Mutating a minibinder against a Streptosporangiales carrier domain-containing protein

Target sequence: MDQRTIEDLIIELVARDIRTDPESLRDRLEQTGDELPIDSLLAAEVVARLEAQCGVKLPTTAETARALRSVRDFAAIVLDLITAAARDQRVREGA

Starting binder: MSEKLKRRIKEVEIFFGEPDGYFINFIEKKLKEGASKEEIIEALLEEKREKLEKRGISEETKETFLDIMKRFLENLLSQ

The predicted pose of the binder on its target:
Amino acid sequence: MDQRTIEDLIIELVARDIRTDPESLRDRLEQTGDELPIDSLLAAEVVARLEAQCGVKLPTTAETARALRSVRDFAAIVLDLITAAARDQRVREGA
Amino acid sequence: MSEKLKRRIKEVEIFFGEPDGYFINFIEKKLKEGASKEEIIEALLEEKREKLEKRGISEETKETFLDIMKRFLENLLSQ
């Protein structure tokens, strides 16, 4: 799974909830510098759904709270977590 | 309270849609009164639960939001 795939997943989740098509949302994000058009209720829902779908647990730091306003930064956090989980699994198997 | 902690609280305020300074003022007051971190977190969560209930937010959405909020507050106030 790569950065673009995770960005697309986030875009699909948000687009579904705000009732717009994903390509229109992507165009809007390009105009707004990747800022997700979500309120706090939707933000929490997206976090929960991404954690479930990707099998990760987001770090609940202030830095994460700030980053989740950007589709790019949000996806980067999720990608880092997926990558770390895959590496940790290989290390455990080799131990 | 340190300026670093205040900046971190502000980011969490914005994420959860709280009025500017609300968490900072609430937490600072409760800490000065000797409240435990657990007491502060539960008070904030209960107040938010009441606000969500008044808005008619479904139980499922409310529980999801409060679980996420609790995780952020616990990290914010942990040592």

All structures and outcomes here come from computational predictions, and none is measured by experiment.

Round 1. F65N leaves predicted binding about the same. In helix 4 of the binder, F65 rests against target S40, L41 and A44, while the smaller, polar asparagine reaches only L41. The ring's extra contacts appear to add little, and the starting design remains the template.

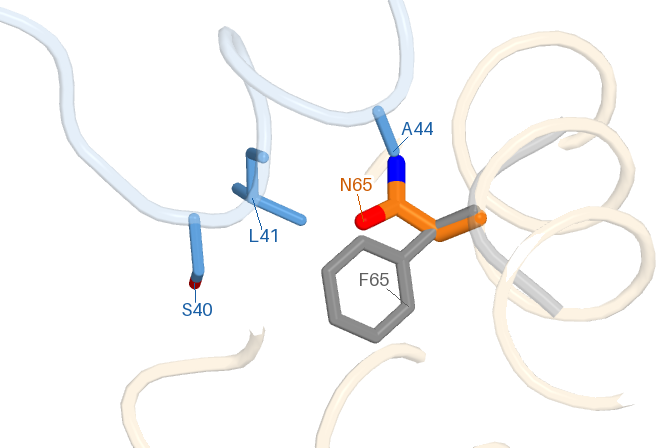
F65N near target S40, L41 and A44, with the old side chain in gray, the new one in orange and target residues in blue. Only one of the repeated predictions is pictured each time, with dashes for its possible hydrogen bonds; the text goes by what most predictions agree on, which may be fewer bonds.

Round 2. R71N with F72T gives a large predicted loss. In the template, binder R71 forms a salt bridge with target E51 and hydrogen bonds with the L58 backbone and T60, while F72 covers target T60, T61 and A65. The variant cannot be placed reliably. Both replacements are much shorter, and either could be responsible.

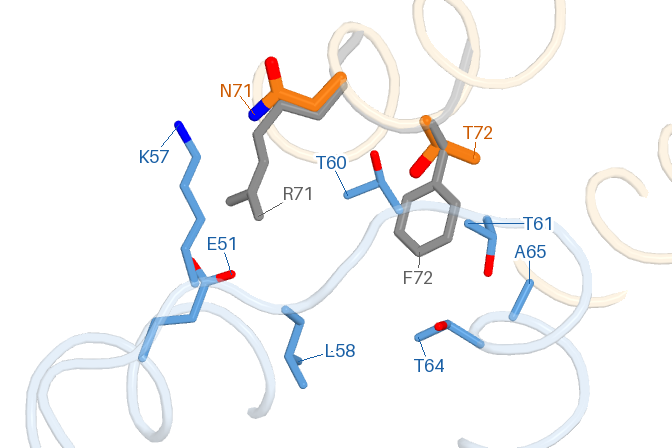
R71N and F72T laid onto the template's pose, near target E51, L58, T60, T61 and A65.

Round 3. F15Y together with I68V is predicted to impair binding severely. Binder F15, in helix 1, sits against the nonpolar target residues A43, A65 and L68, and binder I68, in helix 4, touches target A44. No dependable complex emerges. A hydroxyl on a greasy patch and a shorter side chain at 68 are both plausible causes.

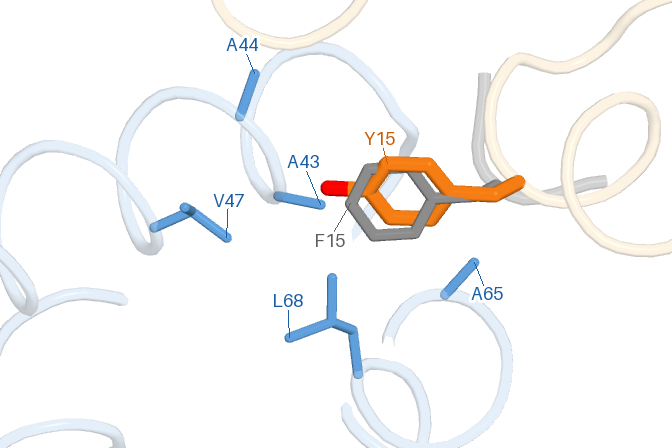
F15Y beside target A43, A44, V47, A65 and L68.

Round 4. Combining G17N and F72Y produces a large predicted loss. Binder G17 is a loop residue that only grazes target S40, whereas F72 lies against target T60, T61 and A65. The variant's position is uncertain. Losing glycine could strain the loop, or the added hydroxyl could fit poorly, and this round cannot separate the two.

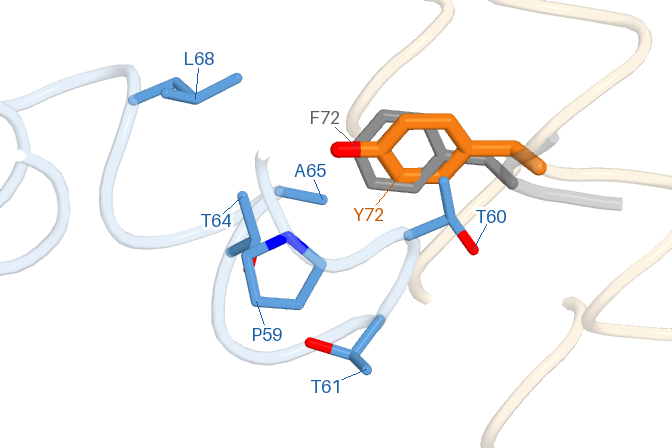
F72Y near target T60, T61, T64, A65 and L68.

Round 5. R8Q with E60R brings a predicted gain. In binder helix 1, Q8 touches target A62 just as R8 does, and binder position 60, in helix 4, has no persistent target contact before or after. The contacts do not explain the gain, and neither mutation can be credited alone. Both enter the template.

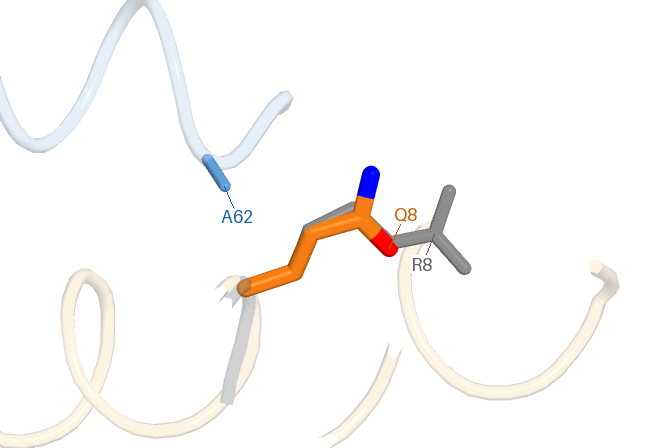
R8Q next to target A62.

Round 6. The pair E11V and F15V is predicted to weaken binding sharply. Binder E11, in helix 1, lies against target A62 and R66 and forms a salt bridge with R66, and F15 covers the nonpolar patch nearby. The variant has no well-defined placement. Valine removes the charge at 11 and shortens the reach at 15, and it also suits helices poorly, so several causes are possible.

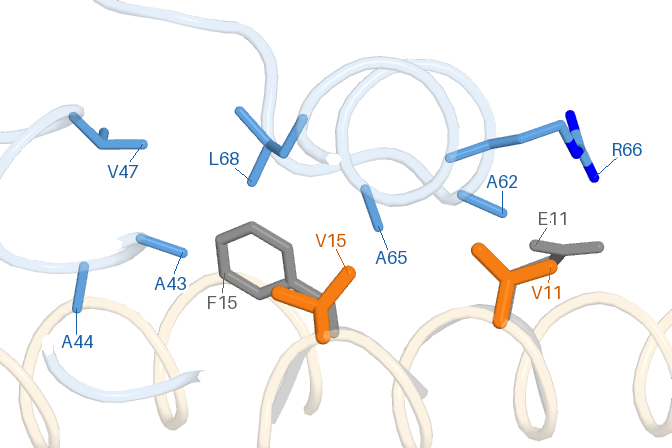
E11V and F15V near target A43, A62, A65, R66 and L68.

Round 7. F72A causes a large predicted loss. A methyl group replaces the binder ring that covers target T60, T61 and A65, and the complex is no longer modelled with confidence. Since this mutation stands alone, it suggests that the ring is one of the interface's main supports.

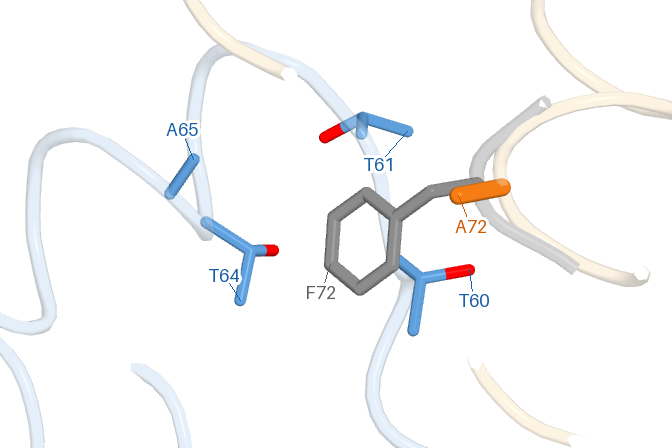
F72A beside target T60, T61, T64 and A65.

Round 8. E11N is predicted to impair binding. Binder E11 touches target A62 and pairs with R66, but the shorter, neutral asparagine only brushes A62, A65 and R66. Both the length and the negative charge of glutamate probably help here.

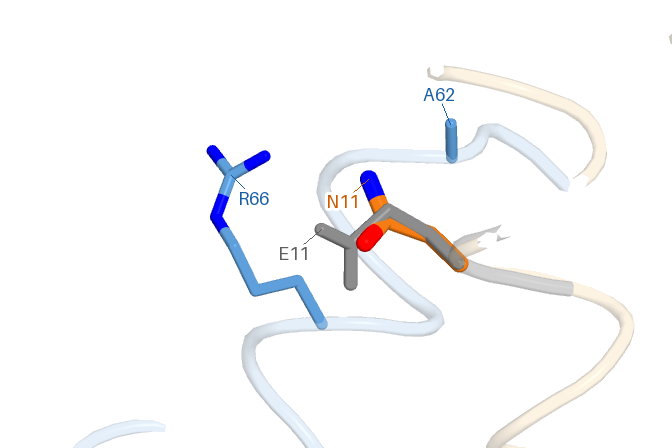
E11N beside target A62 and R66.

Round 9. With F15D, predicted binding falls steeply. Binder F15 covers target A43, A65 and L68, whereas the aspartate variant finds no reliable position. Burying a carboxylate against these nonpolar side chains would be costly, which probably accounts for the loss.

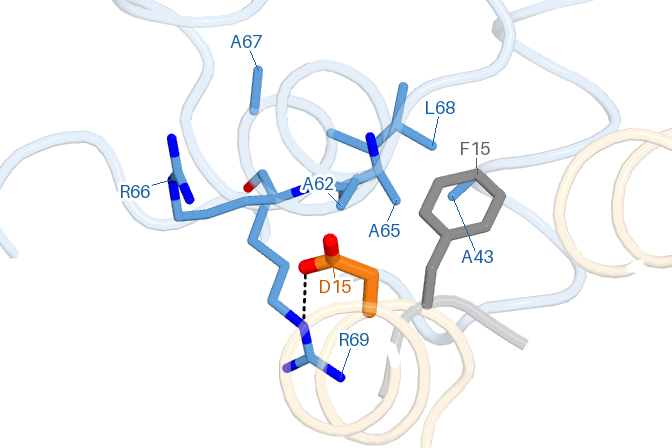
F15D near target A43, A65, R66, L68 and R69.

Round 10. F15L is predicted to improve binding. The binder's leucine keeps contact with target A65 and L68 but gives up A43, and binder F72 now also reaches target T64. A smaller side chain that is still hydrophobic may let the two proteins settle together more closely. L15 joins the template.

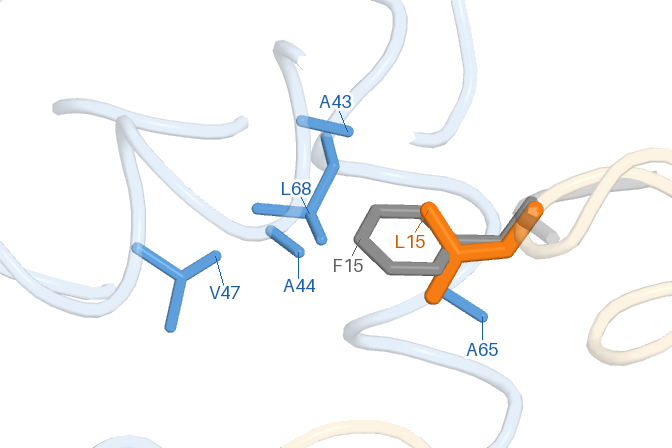
F15L beside target A43, A44, V47, A65 and L68.

Round 11. A large predicted loss follows from F16L with F72K. Binder F16, in helix 1, only skims target S40, while F72 is seated against target T60, T61, T64 and A65. The variant cannot be positioned with any certainty. Trading that ring for a flexible, charged chain is the likelier cause, although F16L may contribute.

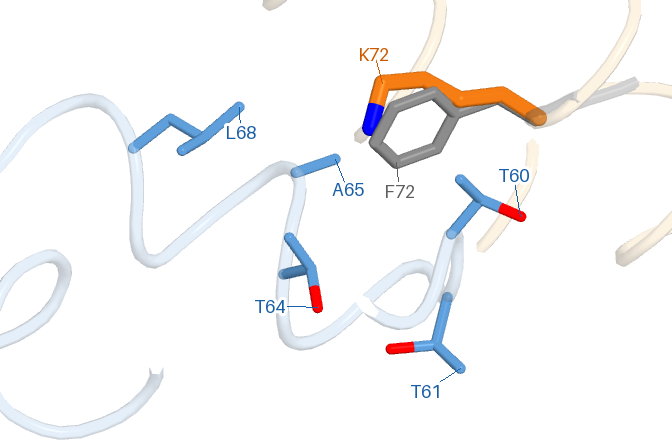
F72K laid onto the template's pose, near target T60, T61, T64, A65 and L68.

Round 12. R71M is predicted to impair binding greatly. Binder R71 runs along target K57 and T60, pairs with E51 and hydrogen bonds to the L58 backbone, despite the nearby positive charge of K57. Methionine offers a long chain without the charged, hydrogen-bonding tip, and no trustworthy complex results. Those polar interactions appear central.

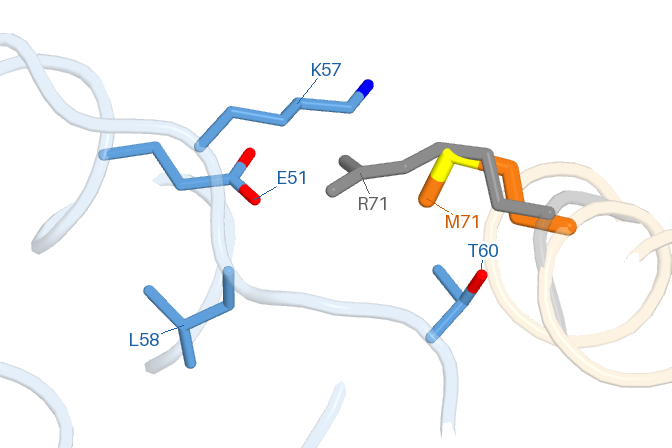
R71M near target E51, K57, L58 and T60.

Round 13. N75K makes no appreciable difference to predicted binding. Near the end of binder helix 4, lysine touches target T60 and T61 just as asparagine does. The added charge finds no partner, and the template keeps N75.

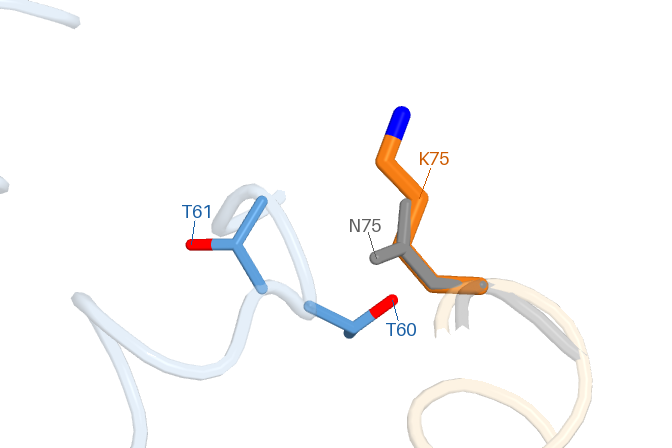
N75K beside target T60 and T61.

Round 14. F16M with F72W is roughly neutral for predicted binding. Binder M16, like F16, only grazes target S40. W72 keeps target T60, T64 and A65, extends to L58 and L68, and hydrogen bonds to the T61 backbone, while binder I68 reaches target V47. However, binder R71 loses its backbone hydrogen bond to T60, and N75 loses contact with T61. These changes may cancel out, and neither mutation is kept.

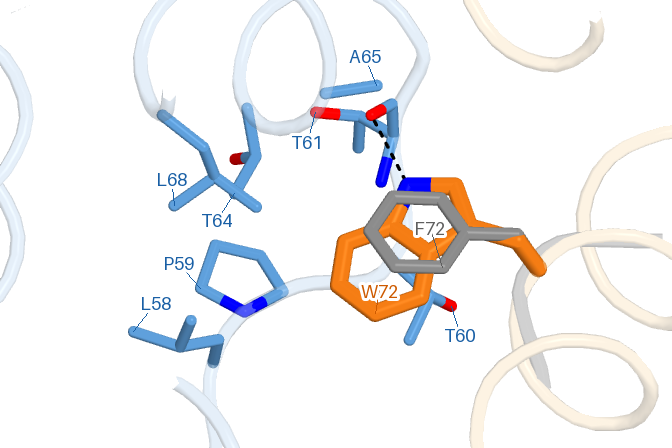
F72W among target L58, T60, T61, T64, A65 and L68.

Round 15. R71K results in a predicted loss. The binder's lysine still touches target T60 and keeps the backbone hydrogen bond to it, but the E51 salt bridge, the L58 hydrogen bond and the K57 contact all disappear. Positive charge alone seems insufficient, probably because arginine's longer reach and branched tip let it engage E51 and L58 together.

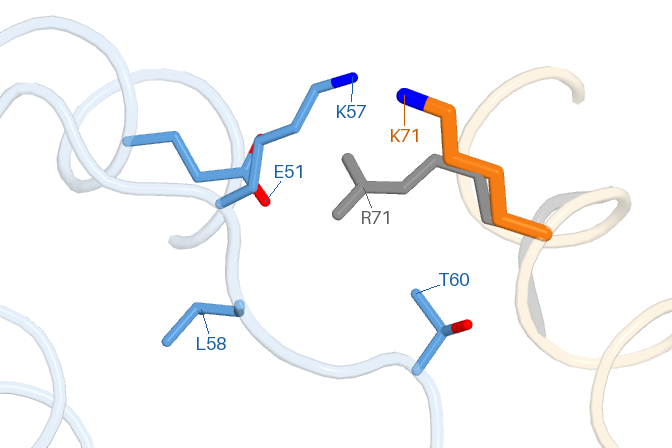
R71K near target E51, K57, L58 and T60.

Round 16. F72L leads to a large predicted loss. Leucine preserves the hydrophobic character of the binder residue facing target T60, T61, T64 and A65, yet the variant has no dependable placement. Unlike position 15, this site appears to need the breadth of an aromatic ring.

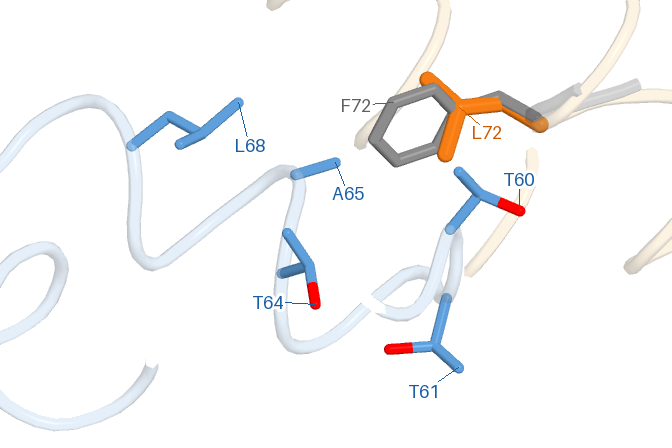
F72L laid onto the template's pose, near target T60, T61, T64, A65 and L68.

Round 17. L15Y is predicted to weaken binding markedly. The binder's tyrosine keeps target A65 and L68, adds contact with A43 and hydrogen bonds to its backbone. Meanwhile, binder E11 loses its salt bridge, which in this template is with target R69. The longer, polar-tipped ring may push helix 1 out of its best position, outweighing the new bond. F15Y could therefore have been enough to cause the loss in round 3.

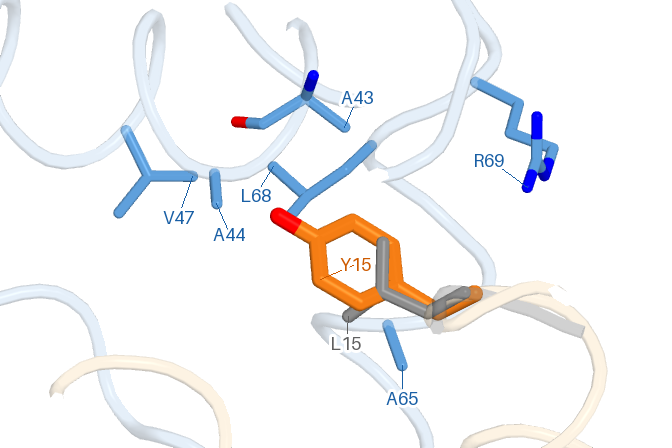
L15Y near target A43, A65, L68 and R69.

Round 18. I68L yields a predicted gain. Binder I68 touches target A44, whereas leucine reaches both A44 and V47, and binder T64 also comes into contact with A44. Leucine has the same volume but branches farther from the backbone, which seems to fit this nonpolar surface better. The mutation is kept.

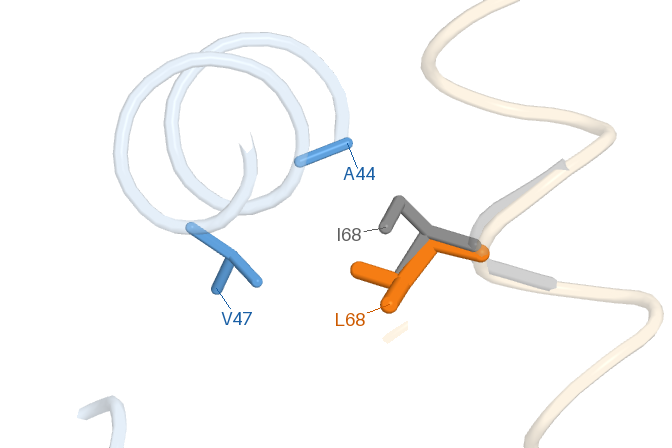
I68L beside target A44 and V47.

The best design overall is the round 18 template, carrying R8Q, F15L, E60R and I68L. It shows a large predicted gain over the start, and its interface is modelled with confidence.

Final binder: MSEKLKRQIKEVEILFGEPDGYFINFIEKKLKEGASKEEIIEALLEEKREKLEKRGISERTKETFLDLMKRFLENLLSQ

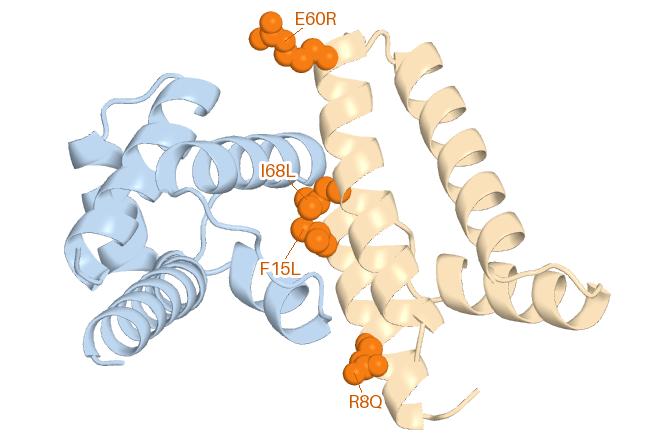
The final complex, with the target in pale blue, the binder in pale orange and the side chains that differ from the start as orange spheres.

For this target, the predictions favor a hydrophobic center flanked by salt bridges, supplied by binder helices 1 and 4. Binder position 72 needs a broad aromatic ring against target T60, T61, T64 and A65. Phenylalanine serves, and tryptophan does about as well alongside F16M. Leucine is preferred at binder 15, facing target A65 and L68, and at binder 68, facing target A44 and V47. On the flanks, the predictions favor arginine at binder 71, for target E51 and the L58 backbone, and glutamate at binder 11, for target R66 or R69. Binder positions 65 and 75 each tolerate the one substitution tried, and Q8 and R60 are supported only as a pair.

The predictions argue against alanine or leucine at binder 72, aspartate or tyrosine at 15, methionine or lysine at 71, and asparagine at 11. Threonine, lysine and tyrosine at 72 and valine at 11, 15 and 68 are also suspect, although each was tried only with a second mutation. An extra hydrogen bond or a wider contact area brings no predicted benefit here when neighboring interactions are lost along the way.